# Substitutions in an antibody Fv directed at YbeY

A helical histidine, met by several heavy-chain side chains, was the most distinctive residue of the site modeled on endoribonuclease YbeY from the Patescibacteria group. All structures and outcomes described here came from prediction, and none from an assay.

Target sequence: MKFVVANTARHSLPRVPFSMMKEKVLGKEYALSLVFVPPGKMQELNQHYRGKDVPTDILSFPLSKKTGEIYICMSAVKKKAPQFKMETATYLPFLFVHGMLHLQGHDHGKKMEALEKKFCKTLKIPTPYS

Starting Fv: VH: QVQLVQSGAEVKKPGASVKVSCKASGYTFTNSNINWVRQATGQGLEWMGWMRAKSGYTGYAQKFQGRVTMTRNTSISTAYMELSSLRSEDTAVYYCARADLGGGRYGYHALDVWGQGTTVTVSS VL: QSVLTQPPSVSAAPGQKVTISCSGSSSKFERAAFYWYQQLPGTAPKLLIYSNDERPSGIPDRFSGSKSGTSATLGITGLQTGDEADYYCGTVDLLSSAQQVFGGGTKLTVL

Binder residues are marked VH or VL and numbered sequentially along each chain; unmarked residues belong to the target. Initially, VH Asn33, VH Trp50 and VH Arg52 hydrogen-bonded to that histidine, His48, while CDR-H3 covered Tyr49. VL extended across the target's strands to Met1. Each mutant was built on and compared with the baseline, the best design so far, and its substitutions were kept only if it became the new baseline.

## VH Y57L and VL E30F

VH Tyr57 lay against Gln47 and Asp53, and VL Glu30 hydrogen-bonded to the Met1 backbone. When modeled, this pair appeared to impair binding severely. No reliable complex emerged, so the loss of aromatic packing or of the polar contact could only be suspected as the cause.

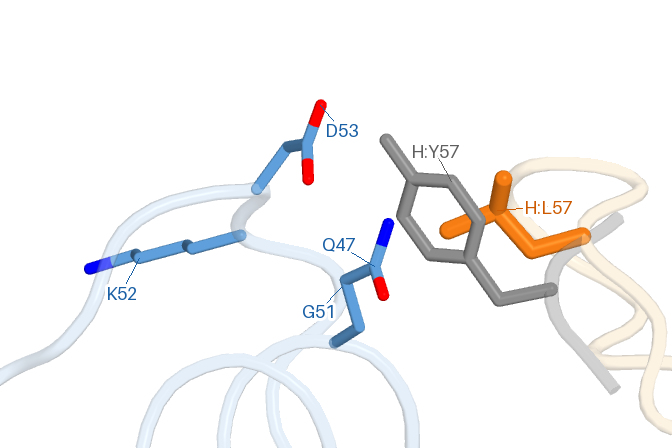
VH Y57L is shown near Gln47 and Asp53, with the old side chain gray, the new one orange and target residues blue. Throughout, dashed lines are the polar contacts of just the one model drawn; the text follows the consensus of the predictions, so the two can differ.

## VL E54D and VL L94F

VL Glu54 grazed Lys65, and VL Leu94 rested on Tyr49, Phe61 and Tyr71. This mutant was predicted to bind about as favorably as the baseline. VL Asp54 formed a salt bridge with Lys65, and VL Phe94 additionally reached Leu63 and Glu69, but the extra contacts brought no evident benefit.

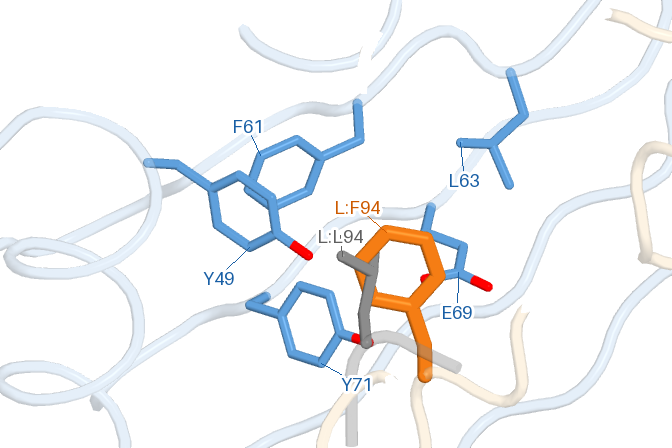
VL L94F is shown among Tyr49, Phe61, Leu63, Glu69 and Tyr71.

## VH Y57E and VL L95K

VH Tyr57 contacted Gln47 and Asp53, while VL Leu95 sat on Val35 and Tyr71, its backbone bonded to Lys41. With these substitutions, predicted binding was far looser. The Fv could not be placed with confidence. Charge repulsion was a plausible cause, since the changes would put an acid near Asp53 and a base near Lys41.

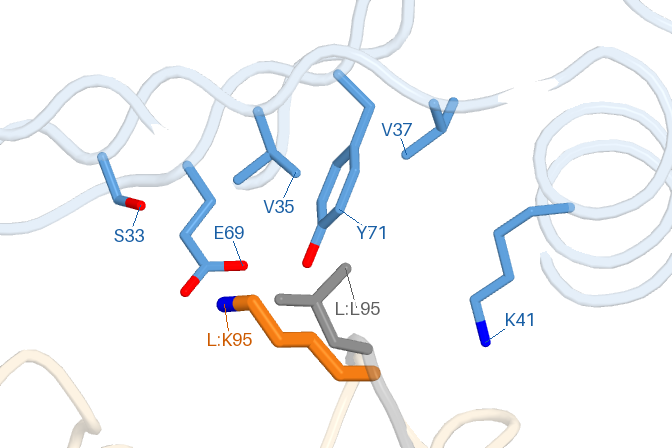
VL L95K is shown with Val35, Lys41 and Tyr71.

## VH A99I and VL S97N

VH Ala99 had no consistent target contact, and VL Ser97 hydrogen-bonded to Glu44. The modeled pair appeared to enhance binding and became the baseline. VH Ile99 only brushed His48, and VL Asn97 only brushed Lys41 and Glu44, but VH His109 gained contact with Leu63. The benefit may have been indirect, through the seating of CDR-H3.

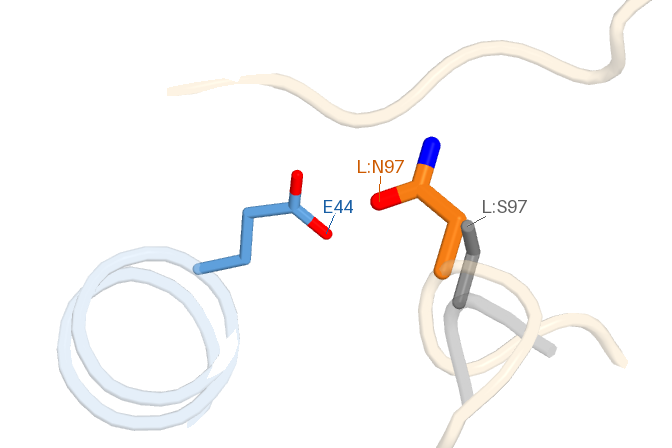
VL S97N is shown beside Glu44.

## VL E30W and VL N52Y

VL Glu30 held Met1, and VL Asn52 now lightly touched Ser64 and Thr67. In complex with the target, this mutant was predicted to bind less favorably than the baseline. VL Trp30 reached Ser33 and Val35, VL Tyr52 grazed Lys2 and Thr67, and the Fv shifted. VL Asp53 gained a salt bridge with Lys66, which apparently did not offset the hydrogen bonds lost from VH Arg52 to His48 and from VL Arg31 to Met1 and Ser33.

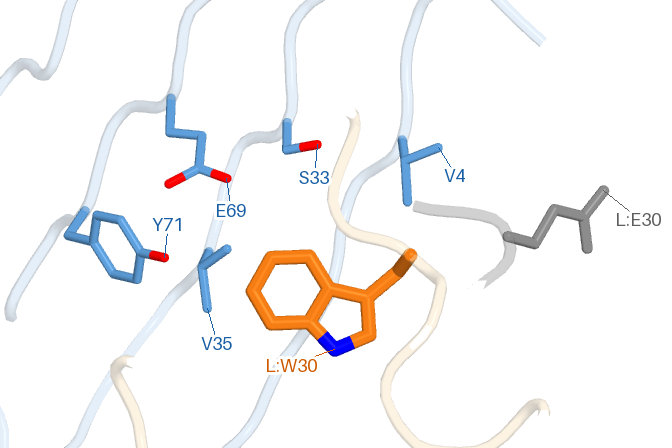
VL E30W is shown near Ser33 and Val35, with the old binder superimposed on the new pose.

## VL R31F and VL L95M

VL Arg31 hydrogen-bonded to Ser33 and the Met1 backbone, and VL Leu95 contacted Val35, Lys41 and Tyr71. For this pair, the prediction was much looser binding. No dependable arrangement was found. Phenylalanine cannot supply arginine's side-chain hydrogen bonds, although the methionine may also have contributed.

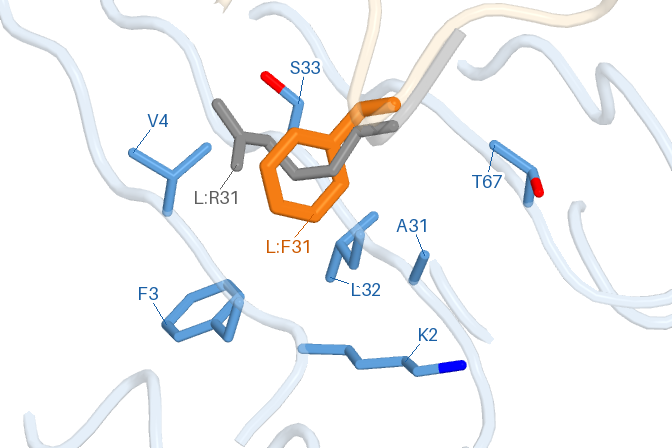
VL R31F is shown with Val4, Ala31, Leu32 and Ser33.

## VH Y108I and VL N52D

VH Tyr108 made only marginal contact with Tyr49, as did VL Asn52 with Ser64 and Thr67. Modeled together, the substitutions appeared to enhance binding greatly and entered the baseline. VH Ile108 packed against Tyr49, and VL Asp52 hydrogen-bonded to Ser64. VH Arg105 and VH Tyr106 reached Pro62, the arginine also bonding to the Leu103 backbone, although VH Leu101 left Tyr49 and VL Leu95 left Val35. A compact branched side chain may have let CDR-H3 settle closer, while a carboxylate suited the serine hydroxyl.

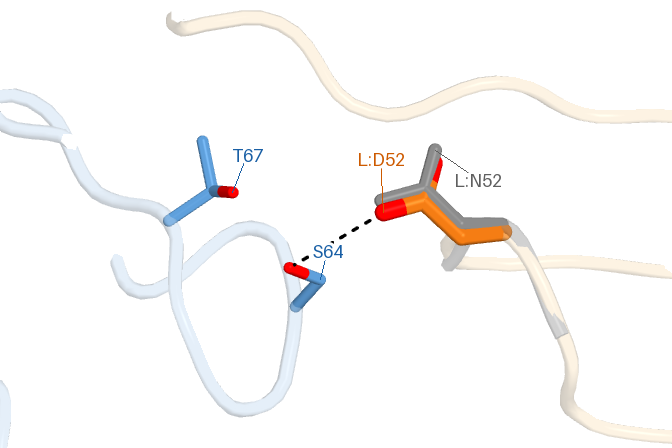
VL N52D is shown beside Ser64 and Thr67.

## VH R105N and VL L95H

VH Arg105 touched Pro62, Gly105 and the Leu103 backbone, and VL Leu95 engaged Lys41. Computed binding was less favorable than for the baseline. VL His95 made backbone hydrogen bonds to Lys41 and Tyr71, but VH Asn105, probably too short, had no lasting contact. VH Tyr106 also left Leu63 and Ser64, and VH His109 lost its bond to Tyr49.

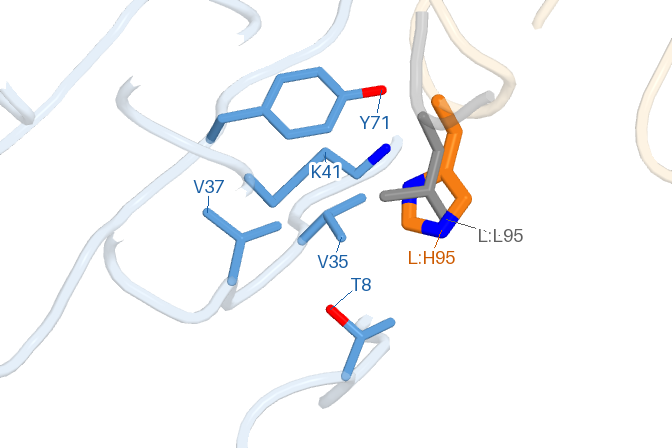
VL L95H is shown with Val35, Lys41 and Tyr71.

## VH R52H and VL A32K

VH Arg52 bonded to the His48 backbone and touched Gly51, while VL Ala32 scarcely reached Thr67. This mutant was predicted to bind more tightly and became the baseline. VL Lys32 formed a salt bridge with Glu69. VH His52 kept only the Gly51 contact, but VH Asn33 took over bonding to the His48 backbone, and VH Trp50 and VH Ser55 gained packing on Gln47 and Gly51, respectively. The charge pair, a closer CDR-H2 or both could have been responsible.

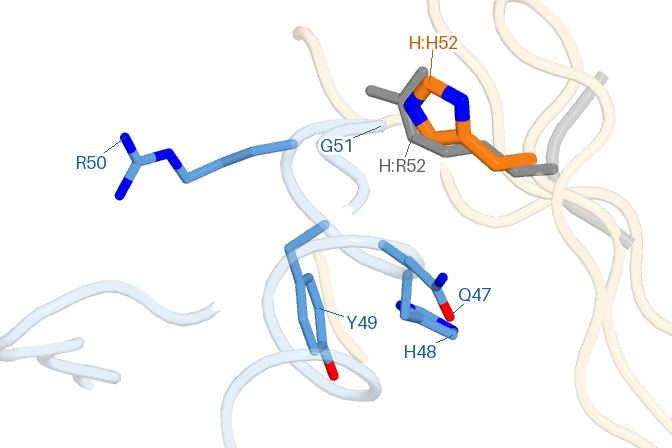
VH R52H is shown along the target stretch from Gln47 to Gly51.

## VH I99E and VL R31N

VH Ile99 brushed His48, while VL Arg31 spanned Met1, Val4 and Ala31 through Ser33. In the model, this pair appeared to impair binding. VH Glu99 hydrogen-bonded to His48, and VL Asn31 to Ser33 and the Leu32 backbone, but the asparagine missed Met1 and Val4. Lost reach, with reduced packing on His48 and Met1 by other residues, may have outweighed the new bonds.

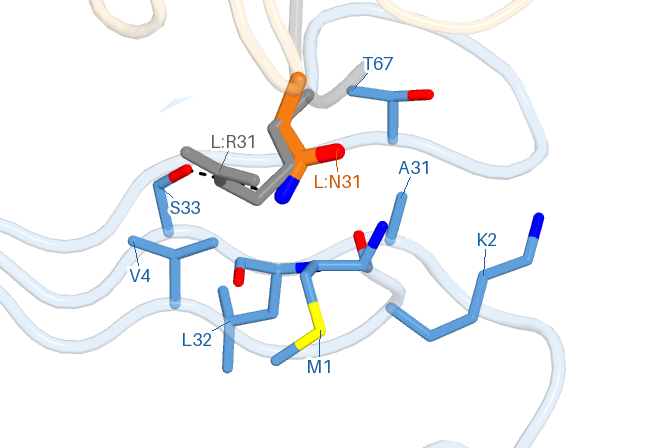
VL R31N is shown with Met1, Val4, Leu32 and Ser33.

## VL E30K and VL L94W

VL Glu30 held Met1 and now paired with Lys2, and VL Leu94 nestled among Leu45, Tyr49, Phe61, Glu69 and Tyr71. The mutant was predicted to bind less favorably than the baseline. VL Lys30 merely skimmed Met1 and Ala31. VL Trp94 reached His48 but left Tyr49, as did VH Ile108 and VH His109. Charge reversal beside Lys2 and crowding by the indole were both plausible causes.

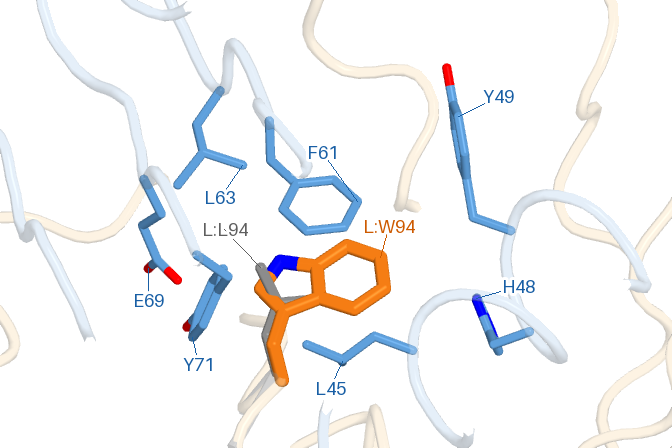
VL L94W is shown among Leu45, His48, Tyr49, Phe61 and Tyr71.

## VH S55D and VL S51N

VH Ser55 touched Gly51, and VL Ser51 bonded to the Leu63 backbone while resting on Ser64. Here the computed binding was far looser. Both new residues kept those contacts, and VL Asn51 added packing on Leu63, while VL Glu54 lost a salt bridge with Lys65. These modest changes did not explain so large a decline.

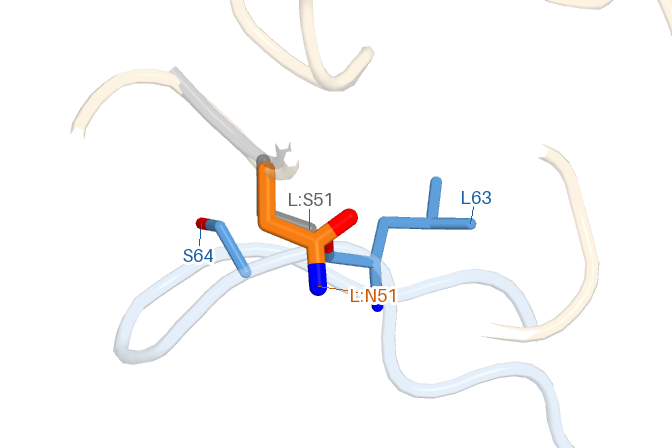
VL S51N is shown beside Leu63 and Ser64.

## VH H109L and VL A98I

VH His109 hydrogen-bonded to Tyr49 and touched Phe61 and Leu63, and VL Ala98 lay against His48. As modeled, the pair appeared to leave binding essentially unaffected. VH Leu109 still contacted Tyr49 and Leu63, and VL Ile98 covered Glu44, Leu45, His48 and Tyr49. Added nonpolar contact may have balanced the missing hydrogen bond.

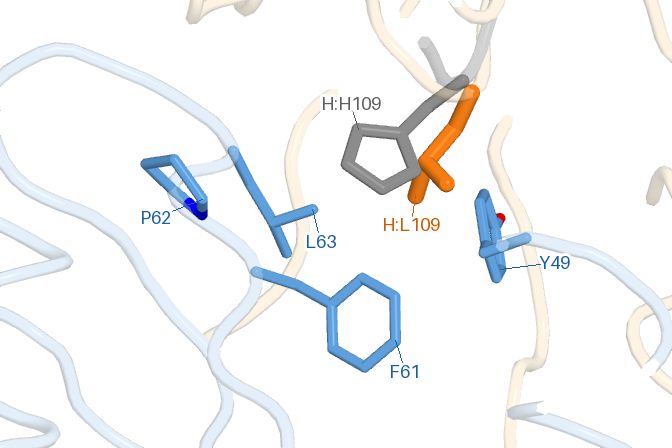
VH H109L is shown with Tyr49, Phe61 and Leu63.

## VH Y106G and VL S51I

VH Tyr106 lay along Pro62 through Lys65, where VL Ser51 bonded to the Leu63 backbone. The mutant's predicted binding was far less favorable than the baseline's. VH Gly106 retained only glancing contact, and VL Ile51 touched Ser64 without the hydrogen bond. Removing the ring and enlarging the serine could each have loosened the hold on this segment.

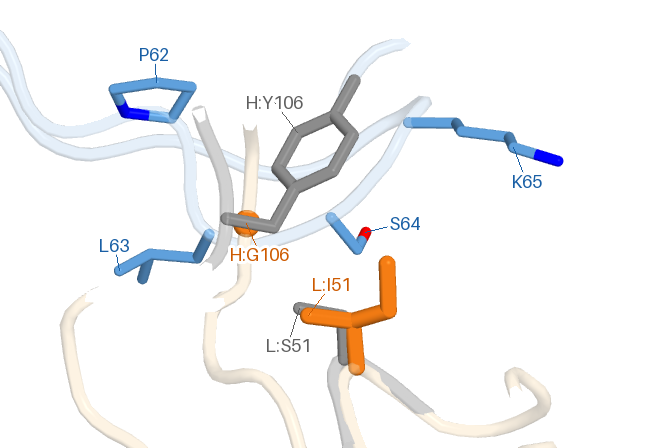
VH Y106G and VL S51I are shown along Pro62 through Lys65.

## VH N33I and VH H52N

VH Asn33 bonded to the side chain and backbone of His48, and VH His52 touched Gly51. As for this pair, predicted binding was much like the baseline's. VH Ile33 packed against His48 and Tyr49, while VH Asn52 supplied the bond to the His48 backbone, suggesting that either position could provide it.

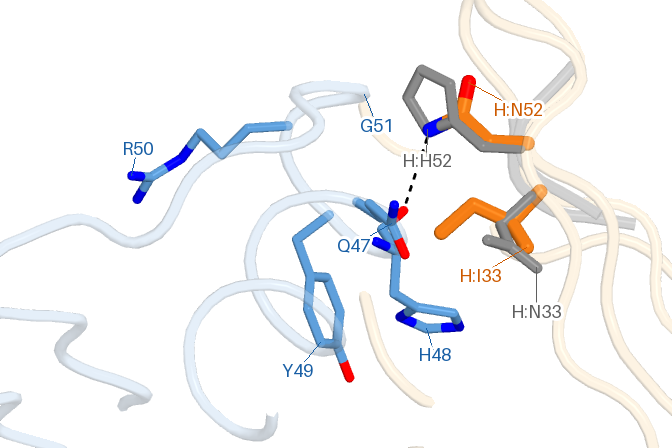
VH N33I and VH H52N are shown near His48, Tyr49 and Gly51.

## The resulting design

The best design combined VH R52H, A99I and Y108I with VL A32K, N52D and S97N. It was predicted to bind far better than the starting Fv, through a confidently modeled interface.

Final Fv: VH: QVQLVQSGAEVKKPGASVKVSCKASGYTFTNSNINWVRQATGQGLEWMGWMHAKSGYTGYAQKFQGRVTMTRNTSISTAYMELSSLRSEDTAVYYCARIDLGGGRYGIHALDVWGQGTTVTVSS VL: QSVLTQPPSVSAAPGQKVTISCSGSSSKFERKAFYWYQQLPGTAPKLLIYSDDERPSGIPDRFSGSKSGTSATLGITGLQTGDEADYYCGTVDLLSNAQQVFGGGTKLTVL

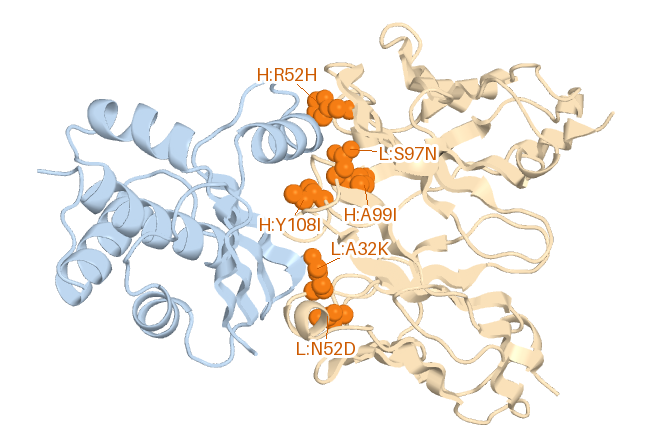
The whole final complex is shown with the target pale blue, the binder pale orange and the substituted side chains as orange spheres.

## What the predictions favored

Because substitutions came in pairs, preferences at single positions remained inferences. At the target helix, the predictions favored a hydrogen-bond donor for the His48 backbone at VH 33 or VH 52, aromatics at VH 50 and VH 57, and compact nonpolar packing on Tyr49 from VH Ile108 and VL Leu94. Along Pro62 through Lys65, they favored the long VH Arg105, the aromatic VH Tyr106, the small polar VL Ser51 and the acidic VL Asp52. Across the strands and N-terminus, they favored nonpolar VL Leu95, the reach of VL Arg31, and complementary charges, with VL Glu30 facing Lys2 and VL Lys32 facing Glu69.

Phenylalanine at VL 94 and leucine at VH 109 were tolerated in their pairings. The predictions argued against enlarging VL Ser51, placing tryptophan at VL 94, shortening VH Arg105 or VH Tyr106, and giving up VH Tyr57, VL Glu30, VL Arg31 or VL Leu95.